Minibinder design against an Imm1 family immunity protein

The target is an Imm1 family immunity protein from an uncultured Jatrophihabitans species, possibly a single domain of it.

Target sequence: MTDVTMTWDGDDGEVVNPPVEELVRRIRALDGQRLTIVTLQSETGYFAVGGSAFDGLVVYADLGDGDFWSVLSPVTSSTRTVTVVAGGQPGDYEERLVTTAEVAVSAATQFLASGTLSGDAEWIKS

Starting binder sequence: MKVLAAFQIYLIADQKAKKLGMKVVELYATPNGDGTLIVHIILRNKEGEETYELIVRPAENSRYEILNMEELYRLIFE

In silico complex, binder last:
């Protein structure tokens, strides 16, 4: 059983093996300003949610096999860019890579429980 | 050859920093004068720092083609 460490910015906190409720609360608290990223780190994997729960979130996963995965938006395929602040770093992201809090929470909960990509989200490999 | 978005570069650096017990303290690009950029990544903690330099070419849709894959592999795997 591998430990998973949740971290977030703002006050730079961390929790080992967080309760699901705390993971959900932290993701929903992302505002793209003071709180801009939540990460889950295990021995073999890495998962990150960044941005604003109200304006849009980017989701990233590395399962330790050399491939990187991003979640596609459930609502748009637009390649126009919007600005998202993740990890305190503003960047331009295609709208099709900017998803909702519901999708991000579902994906993060799956990763916390099993270290795998959620089958309820559409993922694209980089 | 890898083509990465800016946030993917940051997240790769952040993942490496966490493995080293460090934080990403600087991430910025400087032009080379030939249309390529050097992306400077500095990780630091109380005991020291690690520095990485990716050479990139801007691509469509705010992405960057990584030209020095060996440095990217050092960041990801080493």
């Amino acid at each position: 059983m591998t430990d998973v460490t949740m971290t977030w910015d703002g006050d730079d906190g961390e929790v080992v093996n967080p309760p699901v409720e705390e993971l959900v609360r932290r993701i929903r608290a992302l505002d793209g300003q003071r709180l801009t990223i939540v990460t889950l780190q295990s021995e073999t994997g890495y998962f990150a949610v960044g941005g604003s729960a109200f304006d849009g979130l980017v989701v990233y996963a590395d399962l330790g096999d050399g491939d990187f995965w991003s979640v596609l938006s459930p609502v748009t395929s637009s390649t126009r860019t919007v600005t998202v602040v993740a990890g305190g770093q503003p960047g331009d992201y295609e709208e099709r890579l900017v998803t909702t809090a519901e999708v991000a929470v579902s994906a993060a909960t799956q990763f916390l429980a099993s270290g795998t990509l959620s089958g309820d989200a559409e993922w694209i490999k980089s | 050859m890898k083509v990465l978005a800016a946030f993917q570069i940051y997240l790769i650096a952040d993942q490496k920093a966490k493995k080293l017990g460090m934080k990403v303290v600087e991430l910025y690009a400087t032009p080379n004068g030939d249309g390529t950029l050097i992306v400077h990544i500095i990780l630091r903690n109380k005991e020291g720092e690690e520095t990485y330099e990716l050479i990139v070419r801007p691509a469509e849709n705010s992405r960057y083609e990584i030209l020095n894959m060996e440095e990217l592999y050092r960041l990801i795997f080493e």

All structures and outcomes here are computed predictions, and none has been confirmed by experiment.

Round 1. The mutation under evaluation is Tyr10Ala, and the resulting binder is predicted to hold the target more loosely than the starting design. This strips an aromatic ring and its hydroxyl from the binder's first helix. Neither version settles into a reliable position on the target, so the loss cannot be traced to a contact. The starting design remains the current lead.

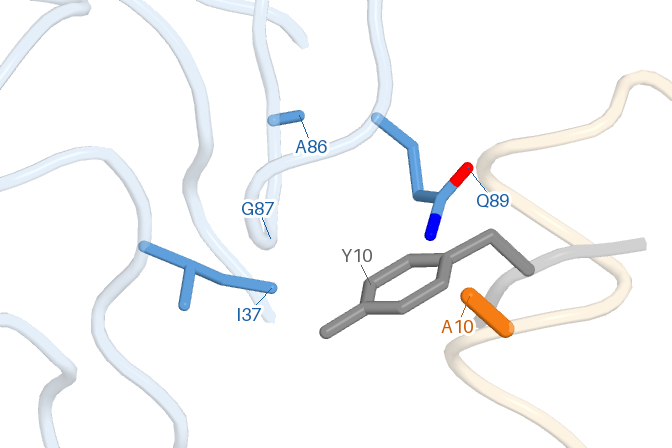
Tyr10Ala near target Ile37, Ala86, Gly87 and Gln89, with the old side chain in gray, the new one in orange and target residues in blue. Throughout, dashed lines are the polar contacts of just the one model drawn; the text follows the consensus of the predictions, so the two can differ.

Round 2. The variant with Tyr10Phe and Ser62Phe gives about the same predicted affinity as the current lead. The first mutation keeps the helix's ring but drops its hydroxyl, and the second adds a ring to a binder loop. Placement on the target is still uncertain. Together with round 1, this hints that a ring is useful at position 10, though the two effects could be offsetting each other. Neither is kept.

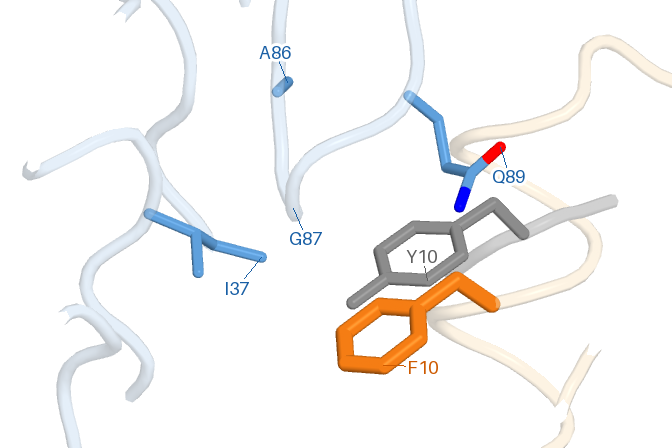
Tyr10Phe with target Ile37, Ala86, Gly87 and Gln89.

Round 3. Leu27Gln has essentially no effect on predicted binding. A hydrophobic side chain in the binder's second strand becomes a polar amide, which only grazes target Gln89. So faint a contact probably offers little to anchor the binder, and the current lead stands.

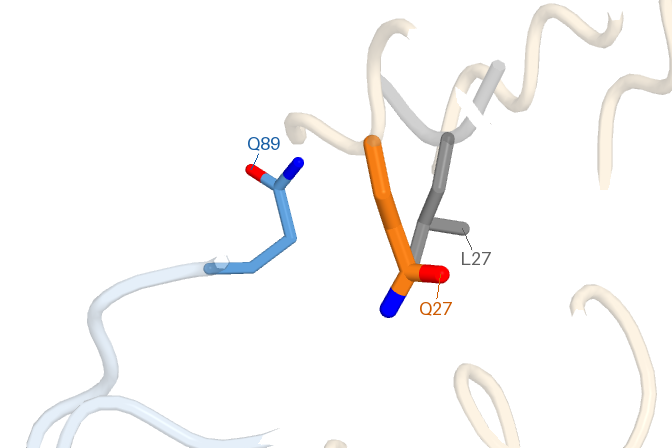
Leu27Gln beside target Gln89.

Round 4. The change is Asn61Gly, and the computed verdict is neutral for binding. Without its side chain, this binder loop position makes a backbone hydrogen bond to target Glu94. The starting design offers no dependable geometry for comparison, and the bond brings no evident benefit. Asn61 stays.

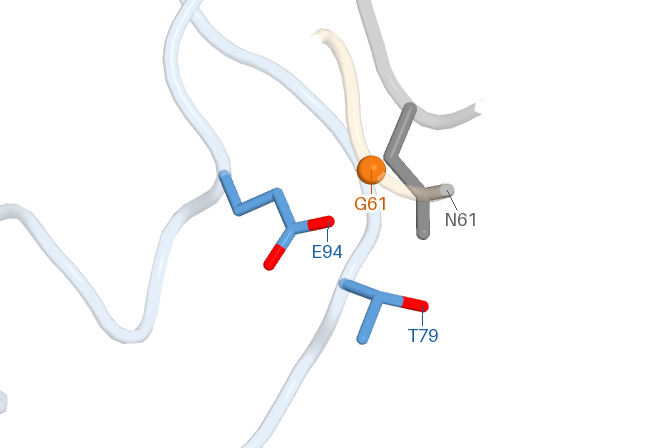
Asn61Gly with target Thr79 and Glu94.

Round 5. Ala6Gly and Arg63Tyr together are flagged for a large predicted gain in affinity. The binder now has a defined position, with Gly6, in the first helix, just brushing target Tyr93 and Tyr63, in the fifth strand, just brushing target Leu97. Contacts this light do not explain the gain. Removing a methyl may let the helix seat closer, or removing a positive charge may help the strand, but this round cannot separate the two. The double mutant becomes the current lead.

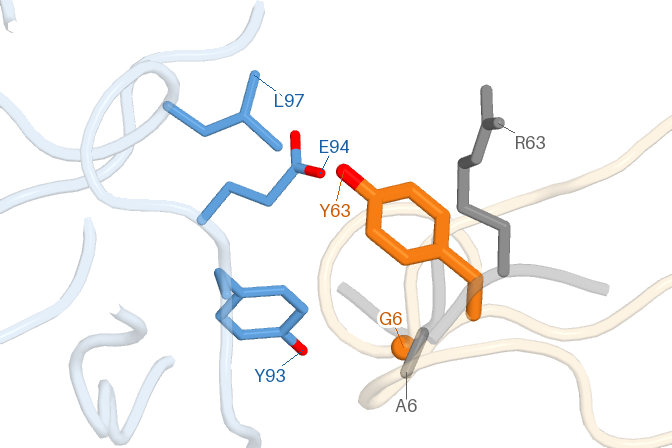
Arg63Tyr and Ala6Gly with target Tyr93, Glu94 and Leu97.

Round 6. Gly6Ala and Lys23Arg are evaluated together, and the result is a looser predicted binder than the current lead. Ala6 skims target Tyr93 much as glycine does. In the binder's second strand, Arg23 turns a marginal contact with target Asp12 into a salt bridge. Binder Phe77 also reaches target Gly66, but binder Leu11 loses target Ile37. The restored methyl may shift the helix, although either mutation could be responsible. Both are dropped.

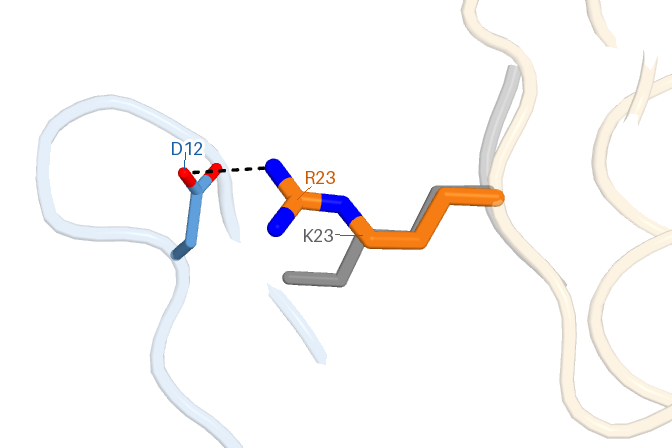
Lys23Arg with target Asp12.

Round 7. The Asn61Ala variant shows a predicted loss of affinity. Asn61 lies loosely near target Thr81, Asp92 and Glu94, whereas alanine rests against Glu94 alone. Binder Lys2 gains target Phe68, but along the first helix Leu11, Asp14 and Gln15 lose their packing with target Ile37, Tyr46 and Asp62, respectively. The cost may lie in how the loop positions the helix. Glycine's neutrality in round 4 came in a poorly placed binder, so it is a weak comparison. Asn61 is retained.

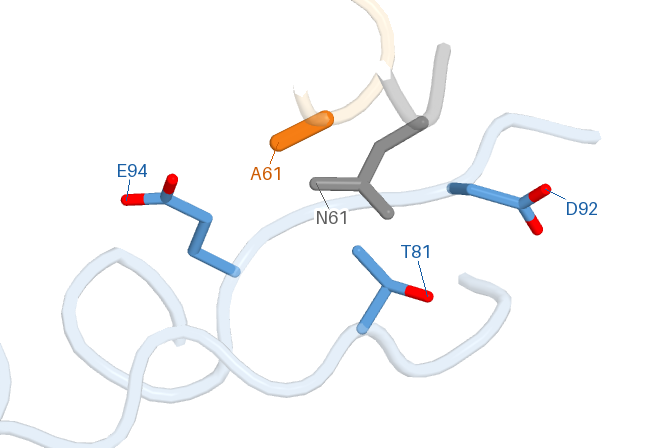
Asn61Ala with target Thr81, Asp92 and Glu94.

Round 8. Lys18Leu weakens predicted binding. Lys18, on the first helix, lies against target Thr7 and Gln41 and hydrogen bonds to Thr7. Leucine contacts target Gln41 and Tyr46 but has no group to make that bond. Binder Asn61 gains a hydrogen bond to target Glu94, while binder Ala5 and Phe7 lose contacts with target Tyr93 and binder Tyr10 leaves target Ile37. This polar patch seems to suit a long side chain with a donor at its tip, and the current lead is unchanged.

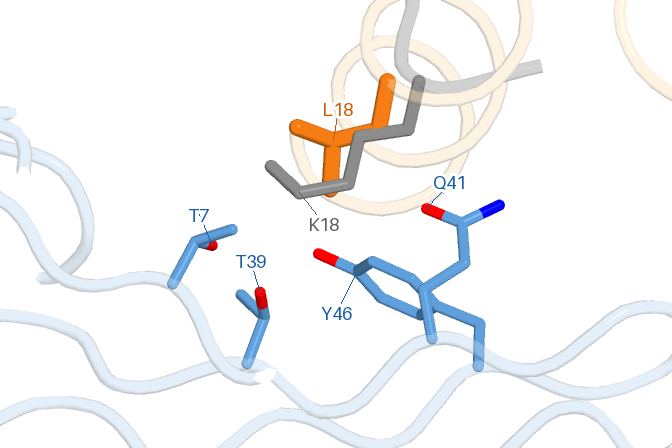
Lys18Leu with target Thr7, Thr39, Gln41 and Tyr46.

Round 9. The change is Ile76Phe, and the computed verdict is strongly destabilizing for binding. Ile76, on the binder's second helix, sits against target Phe68. The larger ring extends to target Asp62 and Gly66 as well, and binder Lys2 and Leu4 also meet Phe68. However, binder Ala5 loses target Tyr93, binder Phe7 loses its backbone hydrogen bond to that residue, and binder Tyr10 loses target Ile37. Extra bulk at this edge plausibly tilts the first helix out of place. Ile76 stays.

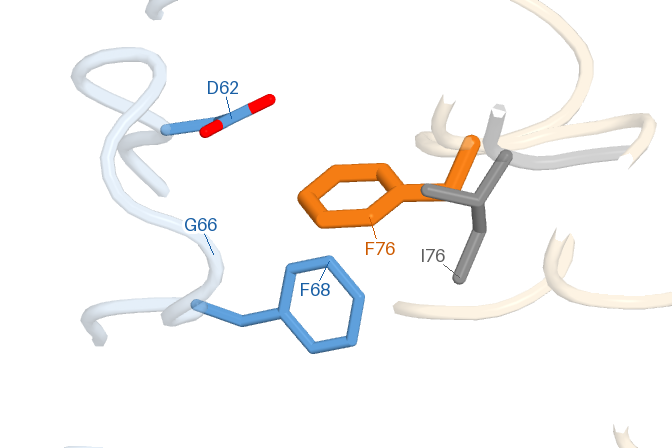
Ile76Phe with target Asp62, Gly66 and Phe68.

Round 10. Ala59Glu is flagged for a predicted gain in affinity. Neither residue makes a lasting target contact from this position in the binder's fourth strand. Nearby, binder Asn61 settles against target Glu94 and binder Ser62 gives up a backbone hydrogen bond with target Asp92, while binder Phe77 reaches target Gly66. These shifts do not clearly explain the gain, which may act through the binder's own conformation. Glu59 joins the current lead.

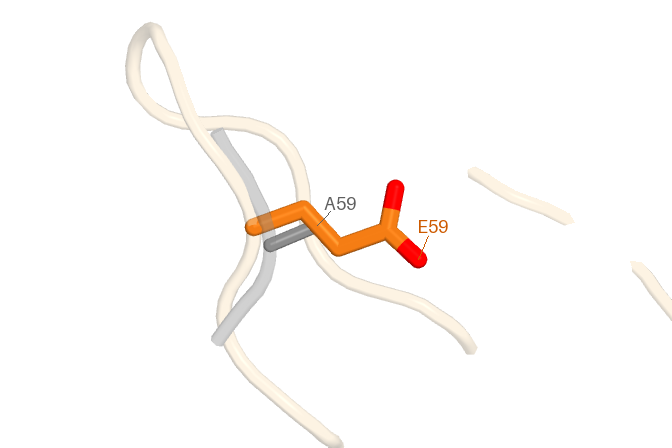
Ala59Glu, with no target residue close enough to be drawn.

Round 11. The mutation under evaluation is Asp14Met, and the resulting binder is predicted to be far looser than the current lead. Asp14, on the first helix, touches target Tyr46 and hydrogen bonds to it. With methionine, the binder no longer has a reliable placement. A short carboxylate is a good partner for a tyrosine hydroxyl, and a longer, nonpolar side chain probably cannot fill that role. Asp14 is retained.

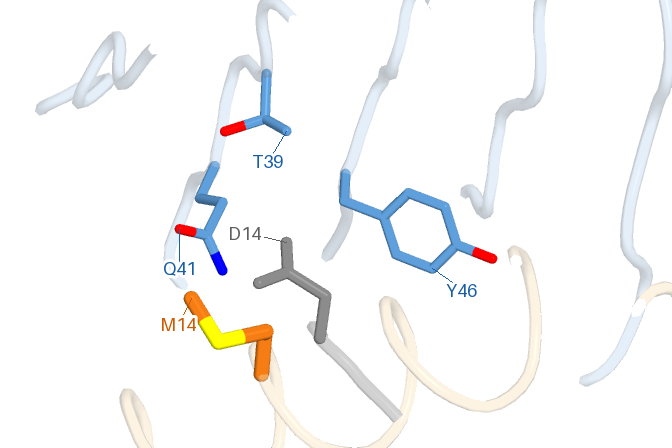
Asp14Met with target Thr39, Gln41 and Tyr46.

Round 12. The Gln8Phe variant shows a large predicted loss of affinity. Gln8, on the first helix, lies against target Tyr60 and hydrogen bonds to target Ser70 and Ser126. Phenylalanine keeps the Tyr60 contact but forfeits the bonds. Binder Phe7 gains target Ala86, while binder Ala5 and Ser62 slip off target Tyr93. The site appears to need polar bonding as well as packing, and the mutation is dropped.

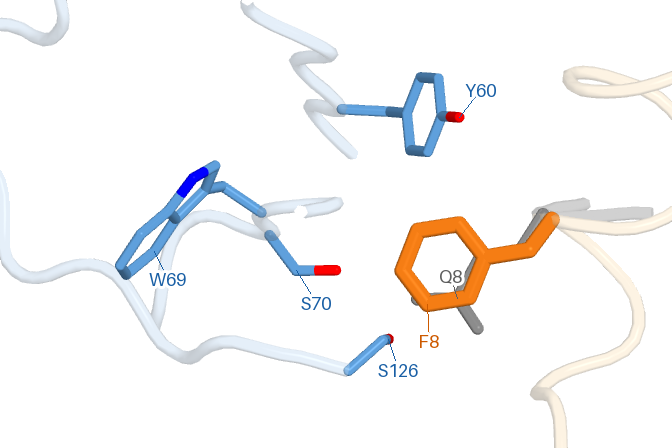
Gln8Phe with target Tyr60, Trp69, Ser70 and Ser126.

Round 13. Phe7Met greatly weakens predicted binding. Phe7, on the first helix, nestles against target Val58 and Tyr93, with a backbone hydrogen bond to Tyr93. Methionine keeps the packing and adds target Ala86, but the bond disappears. Binder Gln8 also loses its bond to target Ser70, and binder Tyr10 and Asp14 lose packing with target Ile37 and Tyr46, respectively. A rigid, flat ring may seat the helix better than a flexible chain does. Phe7 stays.

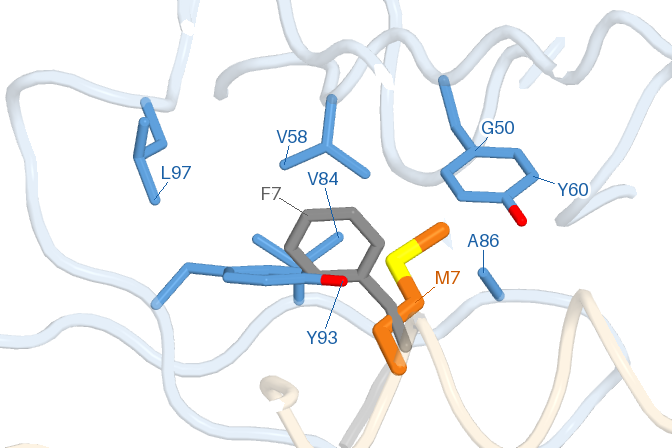
Phe7Met with target residues including Val58, Tyr60, Ala86 and Tyr93.

Round 14. The change is Ala5Asp, and the computed verdict is stabilizing for binding. In the loop just before the first helix, aspartate keeps alanine's contact with target Tyr93 and adds a hydrogen bond to target Tyr60. Binder Phe7 trades its Tyr93 contacts for target Ile37 and Gly50, and binder Lys2 exchanges a bond to the backbone of target Ser126 for a salt bridge with target Asp67. The new carboxylate-tyrosine pairing probably helps, and aspartate may also cap the start of the helix. Asp5 is carried into the current lead.

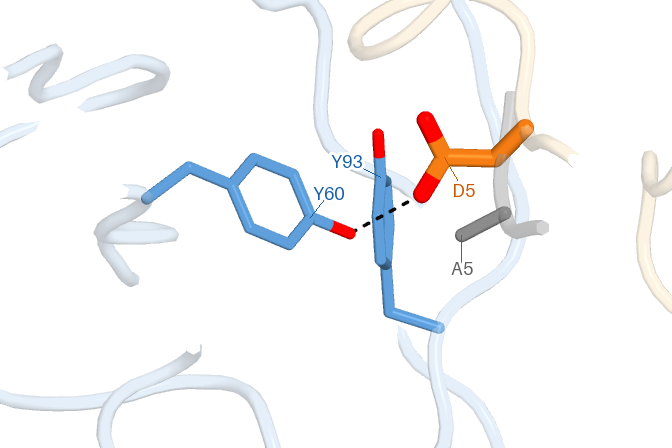
Ala5Asp with target Tyr60 and Tyr93.

Round 15. Phe7Leu and Ile76Leu together are flagged for a large predicted loss of affinity. Phe7 now spans target Ile37, Gly50, Val58, Tyr60, Ala86 and Gly87, whereas leucine reaches only Tyr60, Ala86 and Tyr93. On the second helix, Leu76 firms up a faint contact with target Gly66, and Phe77 gains target Asp65 and Gly66. Binder Asp5, Tyr10 and Gln15 each lose some packing. An underfilled pocket at position 7 would agree with round 13, but Leu76 may share the blame. Neither is kept.

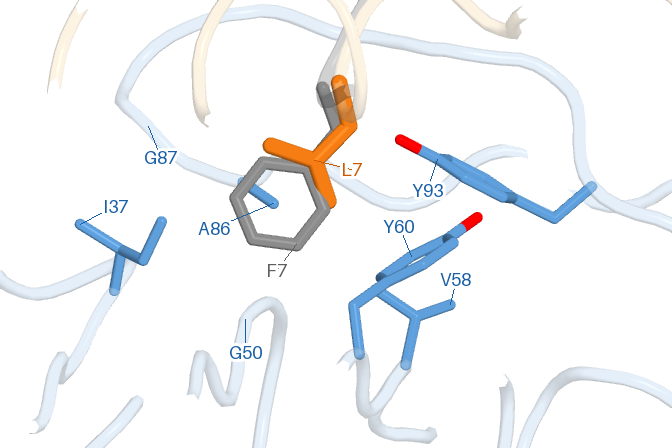
Phe7Leu with target residues including Ile37, Gly50, Val58, Tyr60 and Ala86.

Round 16. The mutation under evaluation is Gln8Arg, and the resulting binder is predicted to be about as tight as the current lead. Like glutamine, arginine lies along target Tyr60 and Phe68 and hydrogen bonds to target Ser126, and it adds a bond to Tyr60. Binder Asp5 gains a bond to target Tyr93, while binder Ser62 loses its contacts with target Gly91 and the Asp92 backbone. Set beside round 12, this suggests that position 8 needs a flexible hydrogen bond donor, charged or not. Gln8 stays.

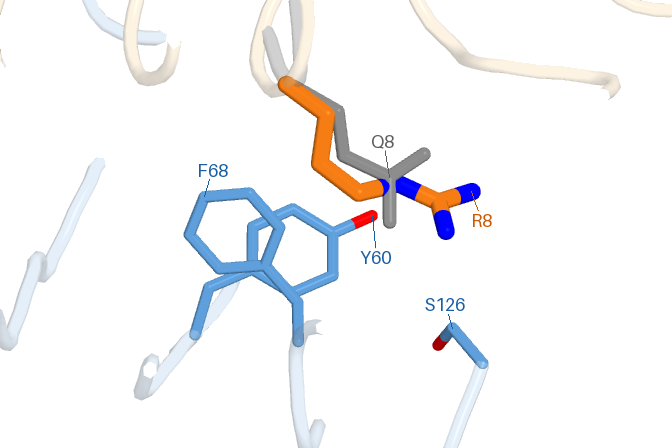
Gln8Arg with target Tyr60, Phe68 and Ser126.

Round 17. The variant with Gly6Gln and Gln15Ile, both in the first helix, shows a predicted loss of affinity. Where glycine only skirts target Gln89, glutamine hydrogen bonds to it and to the backbone of target Pro90. Ile15 keeps target Tyr46 and adds target Phe68, but gives up Gln15's packing and hydrogen bond with target Asp62. Binder Lys18 also loses its bond to target Thr7. The missing polar contacts, added bulk at position 6, or both could explain the loss. Both mutations are dropped.

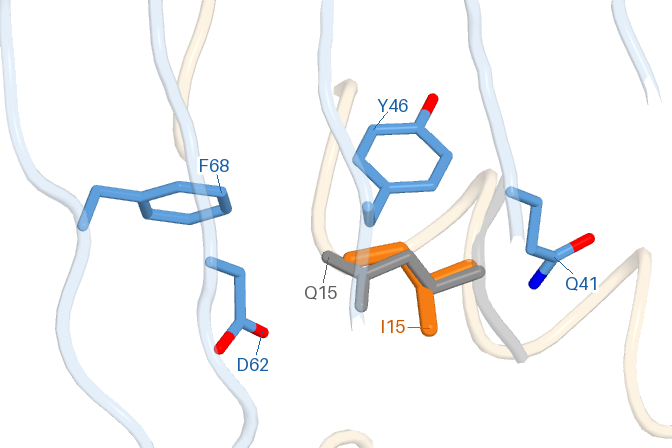
Gln15Ile with target Gln41, Tyr46, Asp62 and Phe68.

Round 18. Tyr63Ile leaves predicted binding about the same. Tyrosine's glancing contact with target Leu97 disappears, and neighboring binder Ser62 gains a hydrogen bond to target Asp92. The ring therefore seems dispensable, which suggests that the gain in round 5 owes more to Gly6 or to the removal of Arg63. The current lead keeps Tyr63.

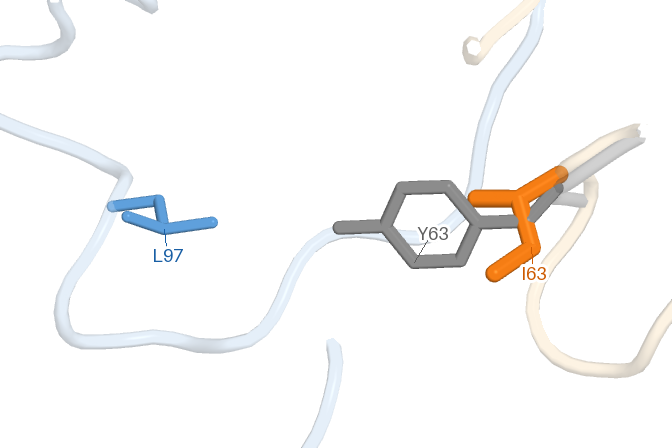
Tyr63Ile with target Leu97.

Round 19. The change is Leu11Met, and the computed verdict is neutral for binding. From the first helix, methionine covers the same target residues as leucine: Tyr46, Ala48, Tyr60 and Phe68. Other contacts are reshuffled, with binder Phe7 trading target Gly87 for Ala48, binder Asp14 gaining packing with target Tyr46, and binder Lys2 and Gln8 losing their links to target Asp67 and Ser126, respectively. This largely aromatic patch seems to accept either medium-sized hydrophobic side chain. Leu11 stays.

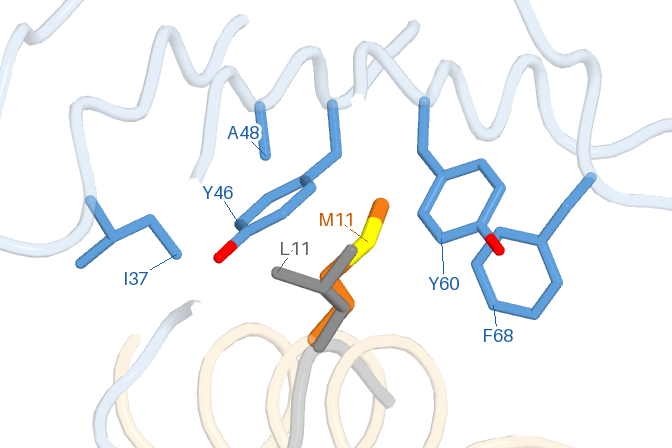
Leu11Met with target Ile37, Tyr46, Ala48, Tyr60 and Phe68.

The best design overall is the lead from round 14, carrying Ala5Asp, Ala6Gly, Ala59Glu and Arg63Tyr. It is predicted to bind far better than the starting design, and its modelled interface is well defined.

Final binder sequence: MKVLDGFQIYLIADQKAKKLGMKVVELYATPNGDGTLIVHIILRNKEGEETYELIVRPEENSYYEILNMEELYRLIFE

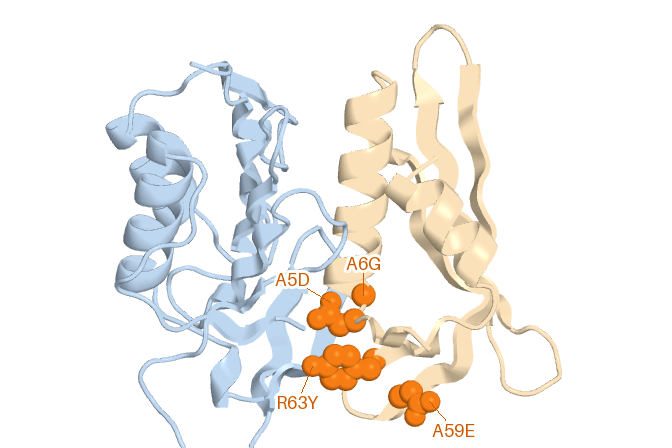
The whole final complex, with the target in pale blue, the binder in pale orange and side chains that differ from the start as orange spheres.

The predictions favor a binder that lays its first helix across the target's strands, with a hydrophobic center. Binder position 7 is best served by phenylalanine, which fills the area around target Ile37, Gly50, Val58, Tyr60, Ala86 and Gly87. Position 11 takes leucine or methionine against target Tyr46, Ala48, Tyr60 and Phe68. Binder Tyr10 covers target Ile37 and Gly87, and binder Ile12 rests on target Phe68.

Around that center, the predictions favor polar side chains with specific partners. These are aspartate at binder position 5 for target Tyr60, glutamine or arginine at 8 for target Ser126, aspartate at 14 for target Tyr46, and lysine at 18 for target Thr7. Binder Gln15 bonds to target Asp62, binder Lys2 pairs with target Asp67, and binder Ser62 bonds to the backbone of target Asp92, though their separate contributions are untested. Glycine at binder position 6 looks preferable, on evidence from paired mutations only, and glutamate at 59 helps without a steady target contact.

The predictions disfavor hydrophobic replacements at binder positions 8, 14 and 18, loss of the ring at 7 or 10, alanine at 61 and a bulky ring at 76. New contacts at the edges are a poor guide on their own, since they often come with a loss of contacts along the first helix.